The surface this antibody Fv covers is mostly β-strand, with a few loop residues alongside, and it mixes glutamates and lysines with hydrophobic side chains. It belongs to a PH domain-containing protein from Thiotrichales.

Target sequence: MTFKFMSEVFYFHFNVHGQRFEVQMERESLLENWFLTVKNTDSKETLASFMGQKTLVPDRQTAETILRQYVKE

Starting design: VH: EVQLQESGPSLVKPSQTLSLTCSVTGDLISRYERSWIRKFPGNKLEYMGYIYYDGDIFYHPSLKSRISITRDTSKNQYYLQLNSVTTEDTATYYCASRIEFVWGAGTTVTVSS VL: DIVLTQSPATLSVTPGDSVSLSCRASQSVQLLFHWYQQKSHESPRLLIKYISYLKSGIPSRFSGSGSGTDFTLSINSVETEDFGMYFCQQGYSNPVTFGGGTKLEIK

Backbone model:
Amino acid sequence: MTFKFMSEVFYFHFNVHGQRFEVQMERESLLENWFLTVKNTDSKETLASFMGQKTLVPDRQTAETILRQYVKE
Amino acid sequence: EVQLQESGPSLVKPSQTLSLTCSVTGDLISRYERSWIRKFPGNKLEYMGYIYYDGDIFYHPSLKSRISITRDTSKNQYYLQLNSVTTEDTATYYCASRIEFVWGAGTTVTVSS
Amino acid sequence: DIVLTQSPATLSVTPGDSVSLSCRASQSVQLLFHWYQQKSHESPRLLIKYISYLKSGIPSRFSGSGSGTDFTLSINSVETEDFGMYFCQQGYSNPVTFGGGTKLEIK
Repeated sequence: MTFKFMSEVFYFHFNVHGQRFEVQMERESLLENWFLTVKNTDSKETLASFMGQKTLVPDRQTAETILRQYVKE
Repeated sequence: EVQLQESGPSLVKPSQTLSLTCSVTGDLISRYERSWIRKFPGNKLEYMGYIYYDGDIFYHPSLKSRISITRDTSKNQYYLQLNSVTTEDTATYYCASRIEFVWGAGTTVTVSS
Repeated sequence: DIVLTQSPATLSVTPGDSVSLSCRASQSVQLLFHWYQQKSHESPRLLIKYISYLKSGIPSRFSGSGSGTDFTLSINSVETEDFGMYFCQQGYSNPVTFGGGTKLEIK
């Protein structure tokens, strides 16, 4: 079985106070840390871009926790 | 392995519409942001616009009145249409995937009478 | 628009030399900053993503550094295959923009 190294990309969408947001988690392989981008999808503005540890789980709960650092409830 | 291939005319007359196709193999176009970029004589790069994985679109403001980017997910292709071309649109046109950082081979388009 | 200013425009070196290429952004681009190489008759290829992360398959003699508005691409011991154009790119603010390029040429 040949393991094929493909990019992992996850998009998580949220609606907060009538505005729409996306948390993107991207990496080249399991061996790489995550690259995260938080943006307002209505305005297309980037709110934050940063690196996350490779141990982060790419799920909705993790993405929501990240979003809340930049968008108040 | 993801590969992108541009196709279309190499010569277009002024005032006509430039139409290009990007054919993608090795991944689905609906998975990533899909872009068109051009390189002018003299090595200046211009990011023309993109179609996002969910179908949302962005166009460079200087091109907004005459550019169209569309896709056909069933063919795994996306398209560039640039209306009312002038000789200043002479360039090498690339399709690209911004998140995968992959570029097509490029196609040189000359706008000339 | 975010302007990326690359310097020098041309850098003439002998194989084996070490070099640094500069790119300065007109405002902070956070992590969304990348370096590309383009050789004659080829399409651009990514060297370094997110300021400092080497793309898999790119030789380790390439490295990137910087933060905020000032970024550097370093090539340790230039090889003959490294000659060509180098471009920086920001993806932080629309429209996405590129630097004007640095030509690395043999002396």

Every structure and effect here is computed, from comparing predicted interfaces, and nothing is measured. Numbering runs sequentially along each chain; binder residues are labelled VH or VL, and the rest are the target's. Each trial is judged against the baseline, the best design up to that point.

The first trial changes VH Tyr53 to Asp. This CDR-H2 tyrosine rests against Tyr11 and His13 and hydrogen-bonds to His13 and Glu22. Checked in silico, it looks like a major downgrade. The ring contacts vanish, a carboxylate lands near Glu22, and neighbouring VH Tyr52 loses that glutamate too. Charge repulsion probably compounds the loss of the ring.

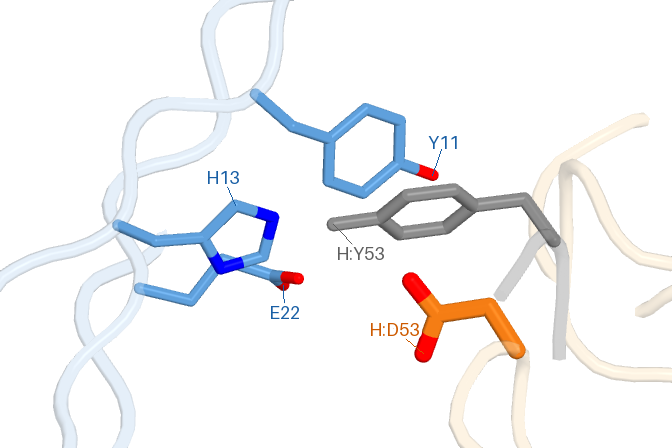
VH Tyr53 to Asp beside Tyr11, His13 and Glu22, with the old side chain gray, the new one orange and target residues blue. Only one of the repeated predictions is pictured each time, with dashes for its possible hydrogen bonds; the text follows the consensus of the predictions, so the two can differ.

Next come VL Leu31 to Tyr, VL Lys49 to Gly and VL Ser56 to Thr. The leucine contacts Ser49, Phe50 and Met51, the framework lysine forms salt bridges with Glu28 and Glu32, and the serine hydrogen-bonds to Glu28. With these changes, the binder is predicted to bind far less avidly. No reliable docking emerges. Removing the lysine from an acidic patch is a plausible cause, but the three effects can't be separated.

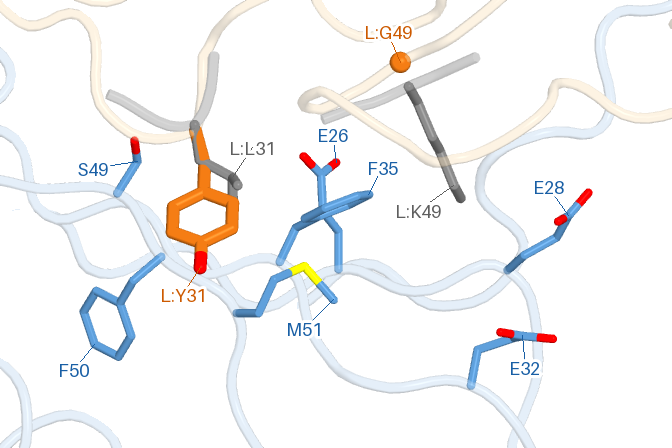
VL Leu31 to Tyr and VL Lys49 to Gly, with Glu28, Glu32, Phe35 and Ser49 to Met51.

Another trial pairs VH Tyr32 to Lys, where the tyrosine leans on Val9, with VL Leu31 to Lys, at the Ser49 to Met51 stretch. What is modeled here appears to impair binding severely. VH Lys32 still reaches Val9, while VL Lys31 keeps the hydrogen bond to Ser49 but trades its packing for Phe35. Both charges sit against hydrophobic groups, which is likely costly.

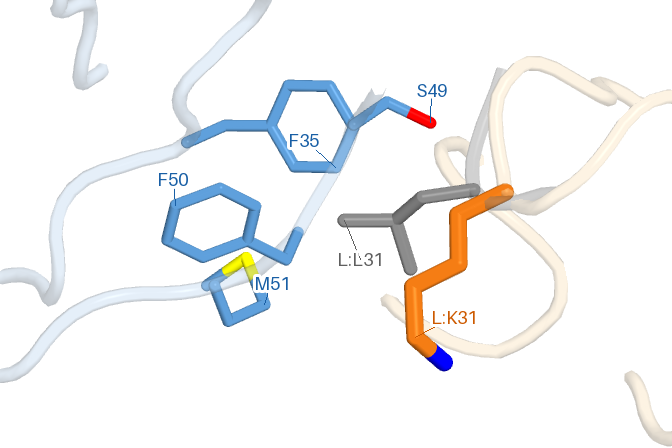
VL Leu31 to Lys, with Phe35, Ser49, Phe50 and Met51.

Now take VH Tyr52 to Phe, VL Leu32 to Phe and VL Tyr50 to Arg. VH Tyr52 hydrogen-bonds to Glu22 and Lys39, VL Leu32 touches Ser49, and VL Tyr50 hydrogen-bonds to Glu26 while lying against Phe35. So here's the deal with this variant: predicted binding is much worse. Its placement is uncertain, leaving no contacts to interpret. Losing two hydrogen-bonding hydroxyls could contribute, as could crowding from VL Phe32.

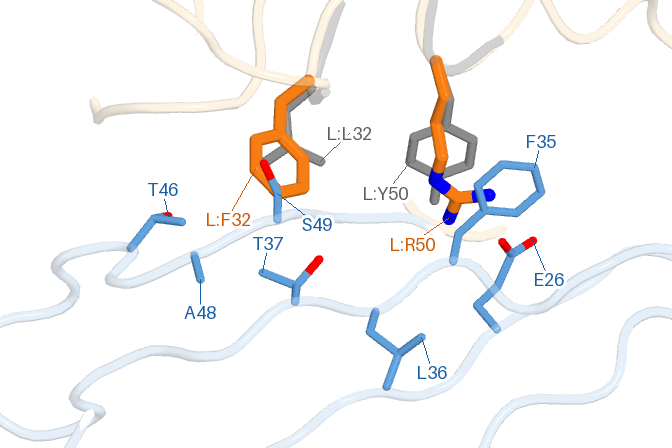
VL Tyr50 to Arg and VL Leu32 to Phe, laid onto the earlier design's pose near Glu26, Phe35 and Ser49.

VL Gln30 to Ala comes together with VL Tyr53 to Ile. The glutamine hydrogen-bonds to the backbone and side chain of Ser49, and the tyrosine covers Phe35 and Met51. In silico, the pair looks like a steep downgrade. The complex doesn't settle into a trustworthy arrangement. Alanine has no side-chain hydrogen bonds to offer and isoleucine has no flat ring, so either could be responsible.

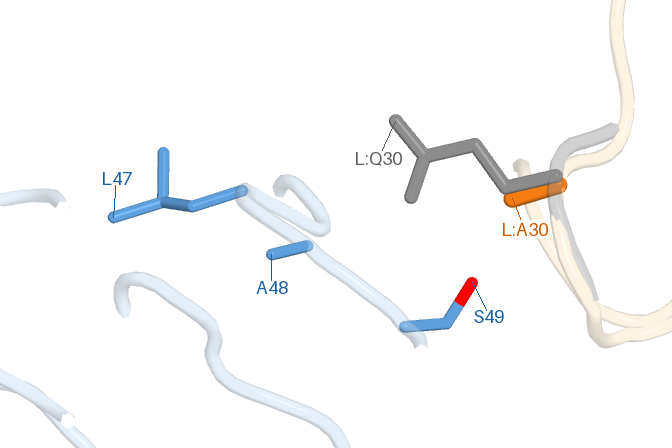
VL Gln30 to Ala, laid onto the earlier design's pose beside Leu47, Ala48 and Ser49.

VL Leu32 to Ala, on its own, trims the CDR-L1 side chain that touches Ser49. With it, the binder is expected to bind more avidly, and this becomes the baseline. The alanine's backbone hydrogen-bonds to Ser49, while VL Leu31 gains Phe35 and now pairs with Ser49 backbone to backbone. VL Gln30 loses its bond to the serine side chain. The extra room may let this particular loop sequence settle better against the strand.

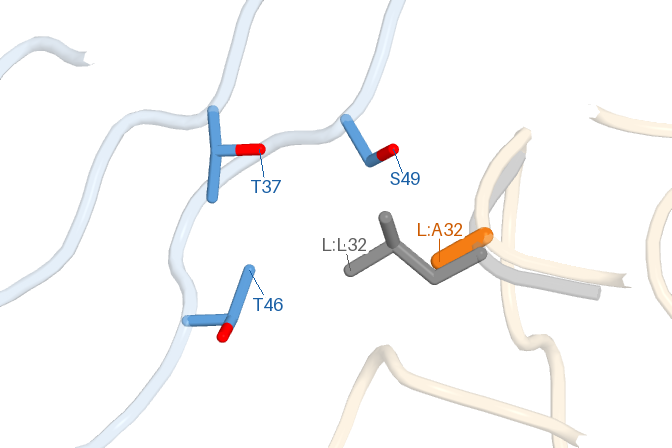
VL Leu32 to Ala, with Thr37, Thr46 and Ser49.

VL Lys55 to Arg alters a CDR-L2 residue that lies against Glu28 and forms a salt bridge with it. As modeled, it appears to leave binding essentially unaffected, so the lysine stays. Arginine keeps the bridge, although VL Ser56 loses its hydrogen bond to Glu28. Either positive side chain seems to serve.

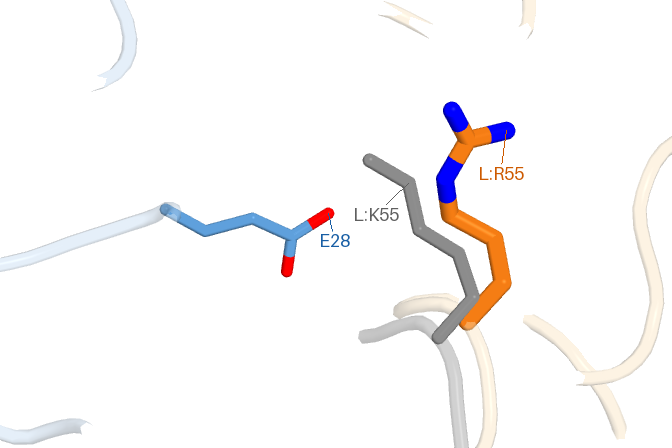
VL Lys55 to Arg, next to Glu28.

The next trial combines VH Tyr50 to Arg, VH Tyr52 to Asn and VH Phe101 to Ala. VH Tyr50 grazes Lys39 and Lys44, VH Tyr52 now hydrogen-bonds to Glu22, Gln24 and Lys39, and VH Phe101 brushes Glu26. The prediction for this variant is far worse binding. No dependable binding mode appears. Shortening VH Tyr52 and putting arginine near two lysines are both reasonable suspects.

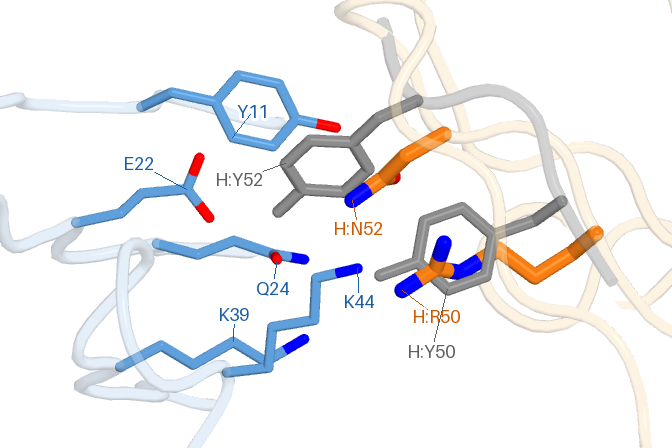
VH Tyr52 to Asn and VH Tyr50 to Arg, with Glu22, Gln24, Lys39 and Lys44.

Then comes VH Tyr53 to His with VH Glu100 to Asn. The tyrosine contacts Tyr11, His13 and Glu22, while the CDR-H3 glutamate has no consistent partner. Checked computationally, this looks like an upgrade, and both changes carry forward. Histidine keeps the Tyr11 packing and the Glu22 hydrogen bond, which aspartate did not. VH Arg31 gains a bond to the Ser7 backbone, and VH Tyr52 loses its bond to Lys39. VH Asn100 makes no lasting contact, though shedding negative charge near an acidic surface could help. Neither change can take sole credit.

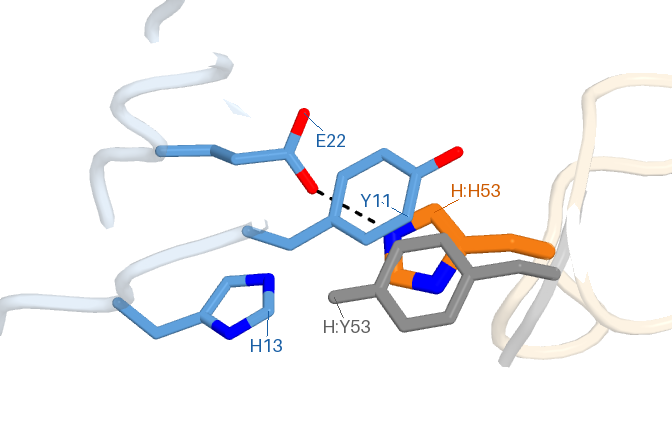
VH Tyr53 to His, with Tyr11, His13 and Glu22.

VL Gly91 to Arg adds a side chain at a CDR-L3 position with no regular target contact. With it, the model suggests, the binder may well bind less avidly. Arginine finds no partner either, so the contacts don't explain the result. The loop may need glycine's small size or flexibility.

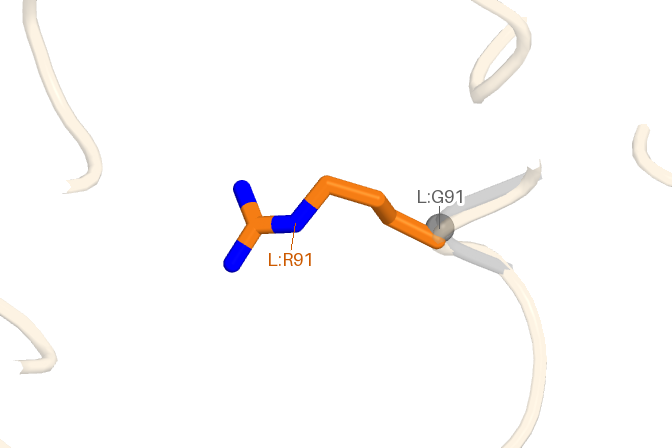
VL Gly91 to Arg, with no target residue close enough to be drawn.

VH Tyr50 to Met replaces the ring that only skims Lys39 and Lys44. The modeled change appears to impair binding. Methionine makes no stable contact, and VH Tyr52 loses both its packing and its hydrogen bond with Glu22. The tyrosine probably matters as a support for that neighbour.

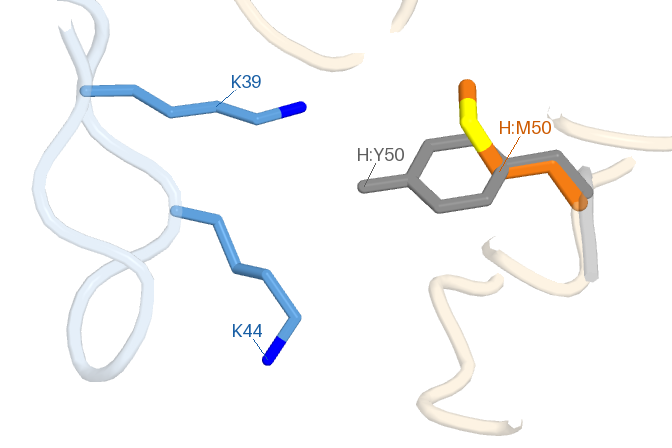
VH Tyr50 to Met, with Lys39 and Lys44.

VH Ile99 to Val shortens a CDR-H3 residue that now contacts Tyr11, Gln24 and Glu26. Here's the deal with this one: predicted binding is about the same, and the baseline stands. Valine keeps Gln24 and Glu26 but drops Tyr11, suggesting that the extra reach adds little.

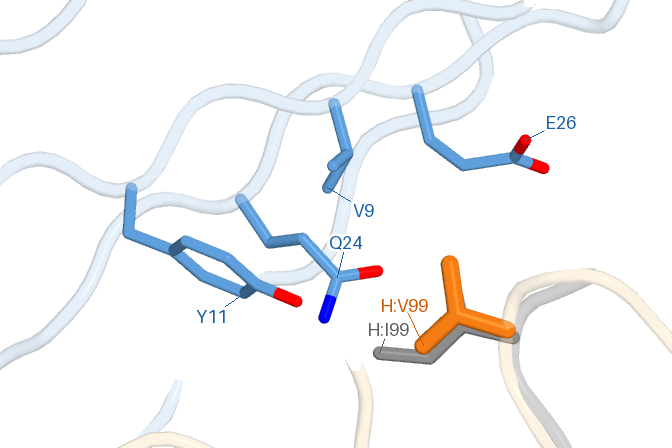
VH Ile99 to Val, with Val9, Tyr11, Gln24 and Glu26.

In CDR-L3, VL Tyr92 to Ser is paired with VL Asn94 to Asp. The tyrosine runs along Thr46, Ala48 and Ser49, hydrogen-bonding to Thr46 and Leu47, while the asparagine just reaches Lys44. In silico, this looks like a large downgrade. Serine only grazes Thr46, and aspartate forms no salt bridge. VL Leu31 also loses Phe35, Met51 and its backbone pairing with Ser49, so the ring may help seat both loops.

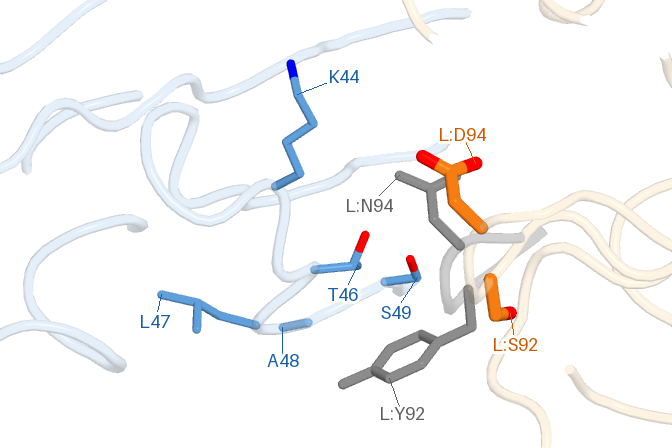
VL Tyr92 to Ser and VL Asn94 to Asp, with Lys44 and Thr46 to Ser49.

Next are VH Tyr50 to Phe, VH Tyr52 to Trp and VL Tyr92 to Asn. These tyrosines respectively skim Lys39 and Lys44, bond to Glu22, and follow Thr46 to Ser49. With all three replaced, the binder is predicted to bind much less avidly. VH Phe50 still brushes Lys44 and VH Trp52 retains Glu22, but VH Asp54 ends up near that same acid. VL Asn92 keeps only its backbone bond to Thr46, and VL Leu31 loses the same contacts as in the previous trial. That repetition points toward the missing VL ring without isolating it.

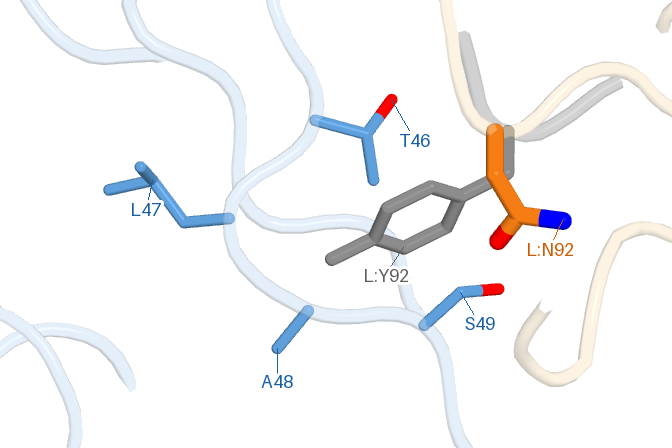
VL Tyr92 to Asn, with Thr46, Leu47, Ala48 and Ser49.

Another combination is VH Ile99 to Val, VL Leu31 to Ile and VL Ala32 to Leu. The VH isoleucine touches Tyr11, Gln24 and Glu26, the leucine spans Phe35 and Ser49 to Met51, and the alanine's backbone bonds to Ser49. What is modeled appears to enhance binding, and all three enter the baseline. VL Ile31 holds Ser49 and Phe50, and the restored VL Leu32 lies against Ser49. VL Gln30 gains Ala48 and recovers its bond to the serine side chain, while VH Tyr52 regains Lys39. Since valine alone was neutral, the VL pair is the likelier source. The best size at VL position 32 may depend on its neighbour.

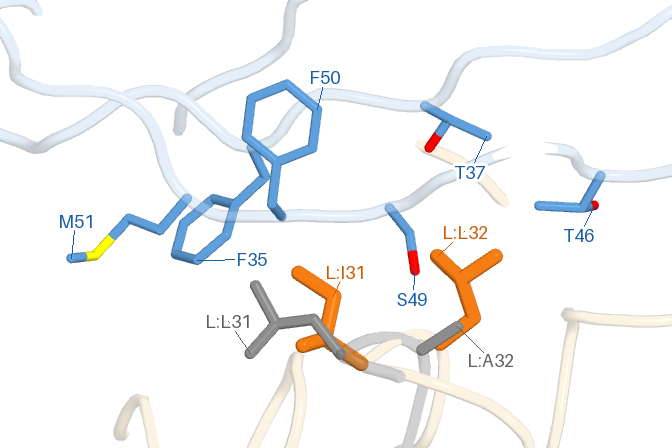
VL Leu31 to Ile and VL Ala32 to Leu, with Phe35, Ser49, Phe50 and Met51.

VL Tyr92 to Trp enlarges a residue that now rests on Thr46 and bonds to it through its own backbone. This variant is computed to bind about the same, so tyrosine stays. Tryptophan adds Leu47 and Ala48, but VL Gln30 loses Ala48 and a hydrogen bond to Ser49. The gains and losses plausibly cancel.

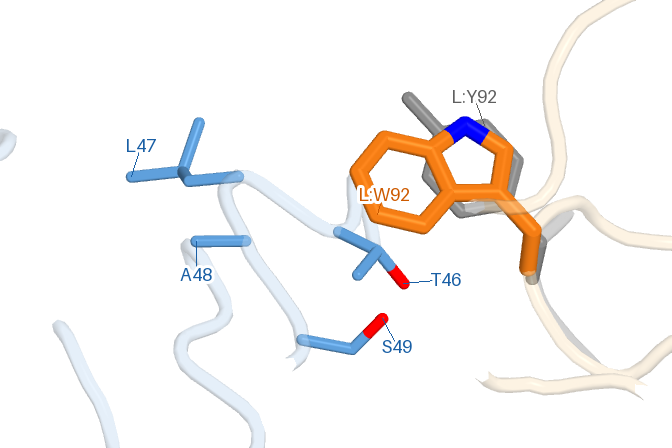
VL Tyr92 to Trp, with Thr46, Leu47, Ala48 and Ser49.

Now consider VH Tyr32 to Ile, VH Ile57 to Gly and VL Ser56 to Arg. The old residues respectively lean on Val9, graze Lys44 and hydrogen-bond to Glu28. Checked in silico, the set looks like a downgrade. VH Ile32 reaches Val9 and Tyr11, but glycine loses touch and arginine merely brushes Glu28 and Ser29. VH Arg31 loses its bonds to Ser7 and Tyr11, and VH Tyr52 its bond to Lys39. The lost hydrogen bonds may outweigh the added packing.

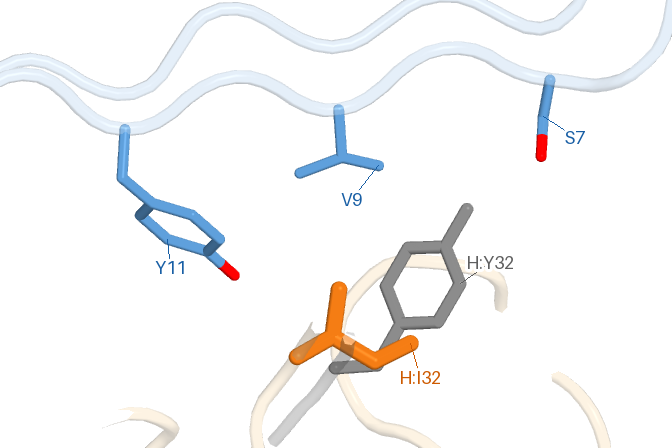
VH Tyr32 to Ile, with Ser7, Val9 and Tyr11.

VH Phe58 to Pro replaces a ring lying against Lys44. With proline, the binder is expected to bind less avidly. The Lys44 contact survives, but VH Tyr52 loses Lys39 and VH Val99 loses Gln24. Proline's constrained backbone may distort CDR-H2.

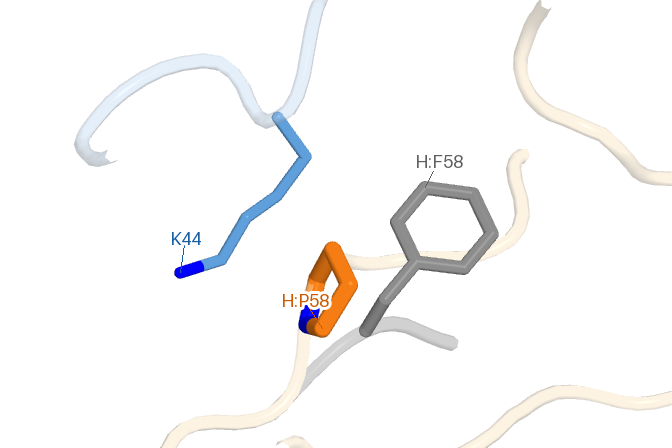
VH Phe58 to Pro, next to Lys44.

The best design overall carries VH Tyr53 to His, VH Ile99 to Val, VH Glu100 to Asn and VL Leu31 to Ile, with VL Leu32 back as it began. Its interface is confidently modeled, and it is predicted to bind far better than the start.

Final design: VH: EVQLQESGPSLVKPSQTLSLTCSVTGDLISRYERSWIRKFPGNKLEYMGYIYHDGDIFYHPSLKSRISITRDTSKNQYYLQLNSVTTEDTATYYCASRVNFVWGAGTTVTVSS VL: DIVLTQSPATLSVTPGDSVSLSCRASQSVQILFHWYQQKSHESPRLLIKYISYLKSGIPSRFSGSGSGTDFTLSINSVETEDFGMYFCQQGYSNPVTFGGGTKLEIK

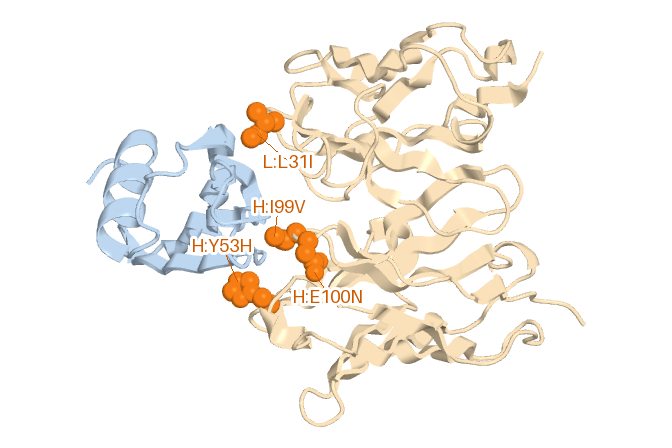
The whole final complex, target pale blue and binder pale orange, with side chains that differ from the start as orange spheres.

On the VH side, the predictions favor a hydrogen-bonding ring near Tyr11 and Glu22, as with VH His53, and VH Tyr52 bridging Glu22 and Lys39 with VH Tyr50 beside it. VH Arg31 and VH Tyr32 cover the Ser7 to Tyr11 stretch, VH Asp56 and VH Phe58 meet Lys44, and valine or isoleucine suits VH position 99.

On the VL side, they favor positive charge at positions 49 and 55 facing the Glu28 and Glu32 patch, and tyrosines at 50 and 53 over Phe35. The strand around Ser49 suits VL Gln30 followed by aliphatic residues at 31 and 32, chosen as a pair, while Thr46 suits a large aromatic at VL 92. Several of these preferences rest on combined changes, so they are tentative. The predictions argue against an acid beside Glu22, lysines against the hydrophobic spots, a small residue at VL 92, arginine in place of VL Gly91, and proline at VH 58.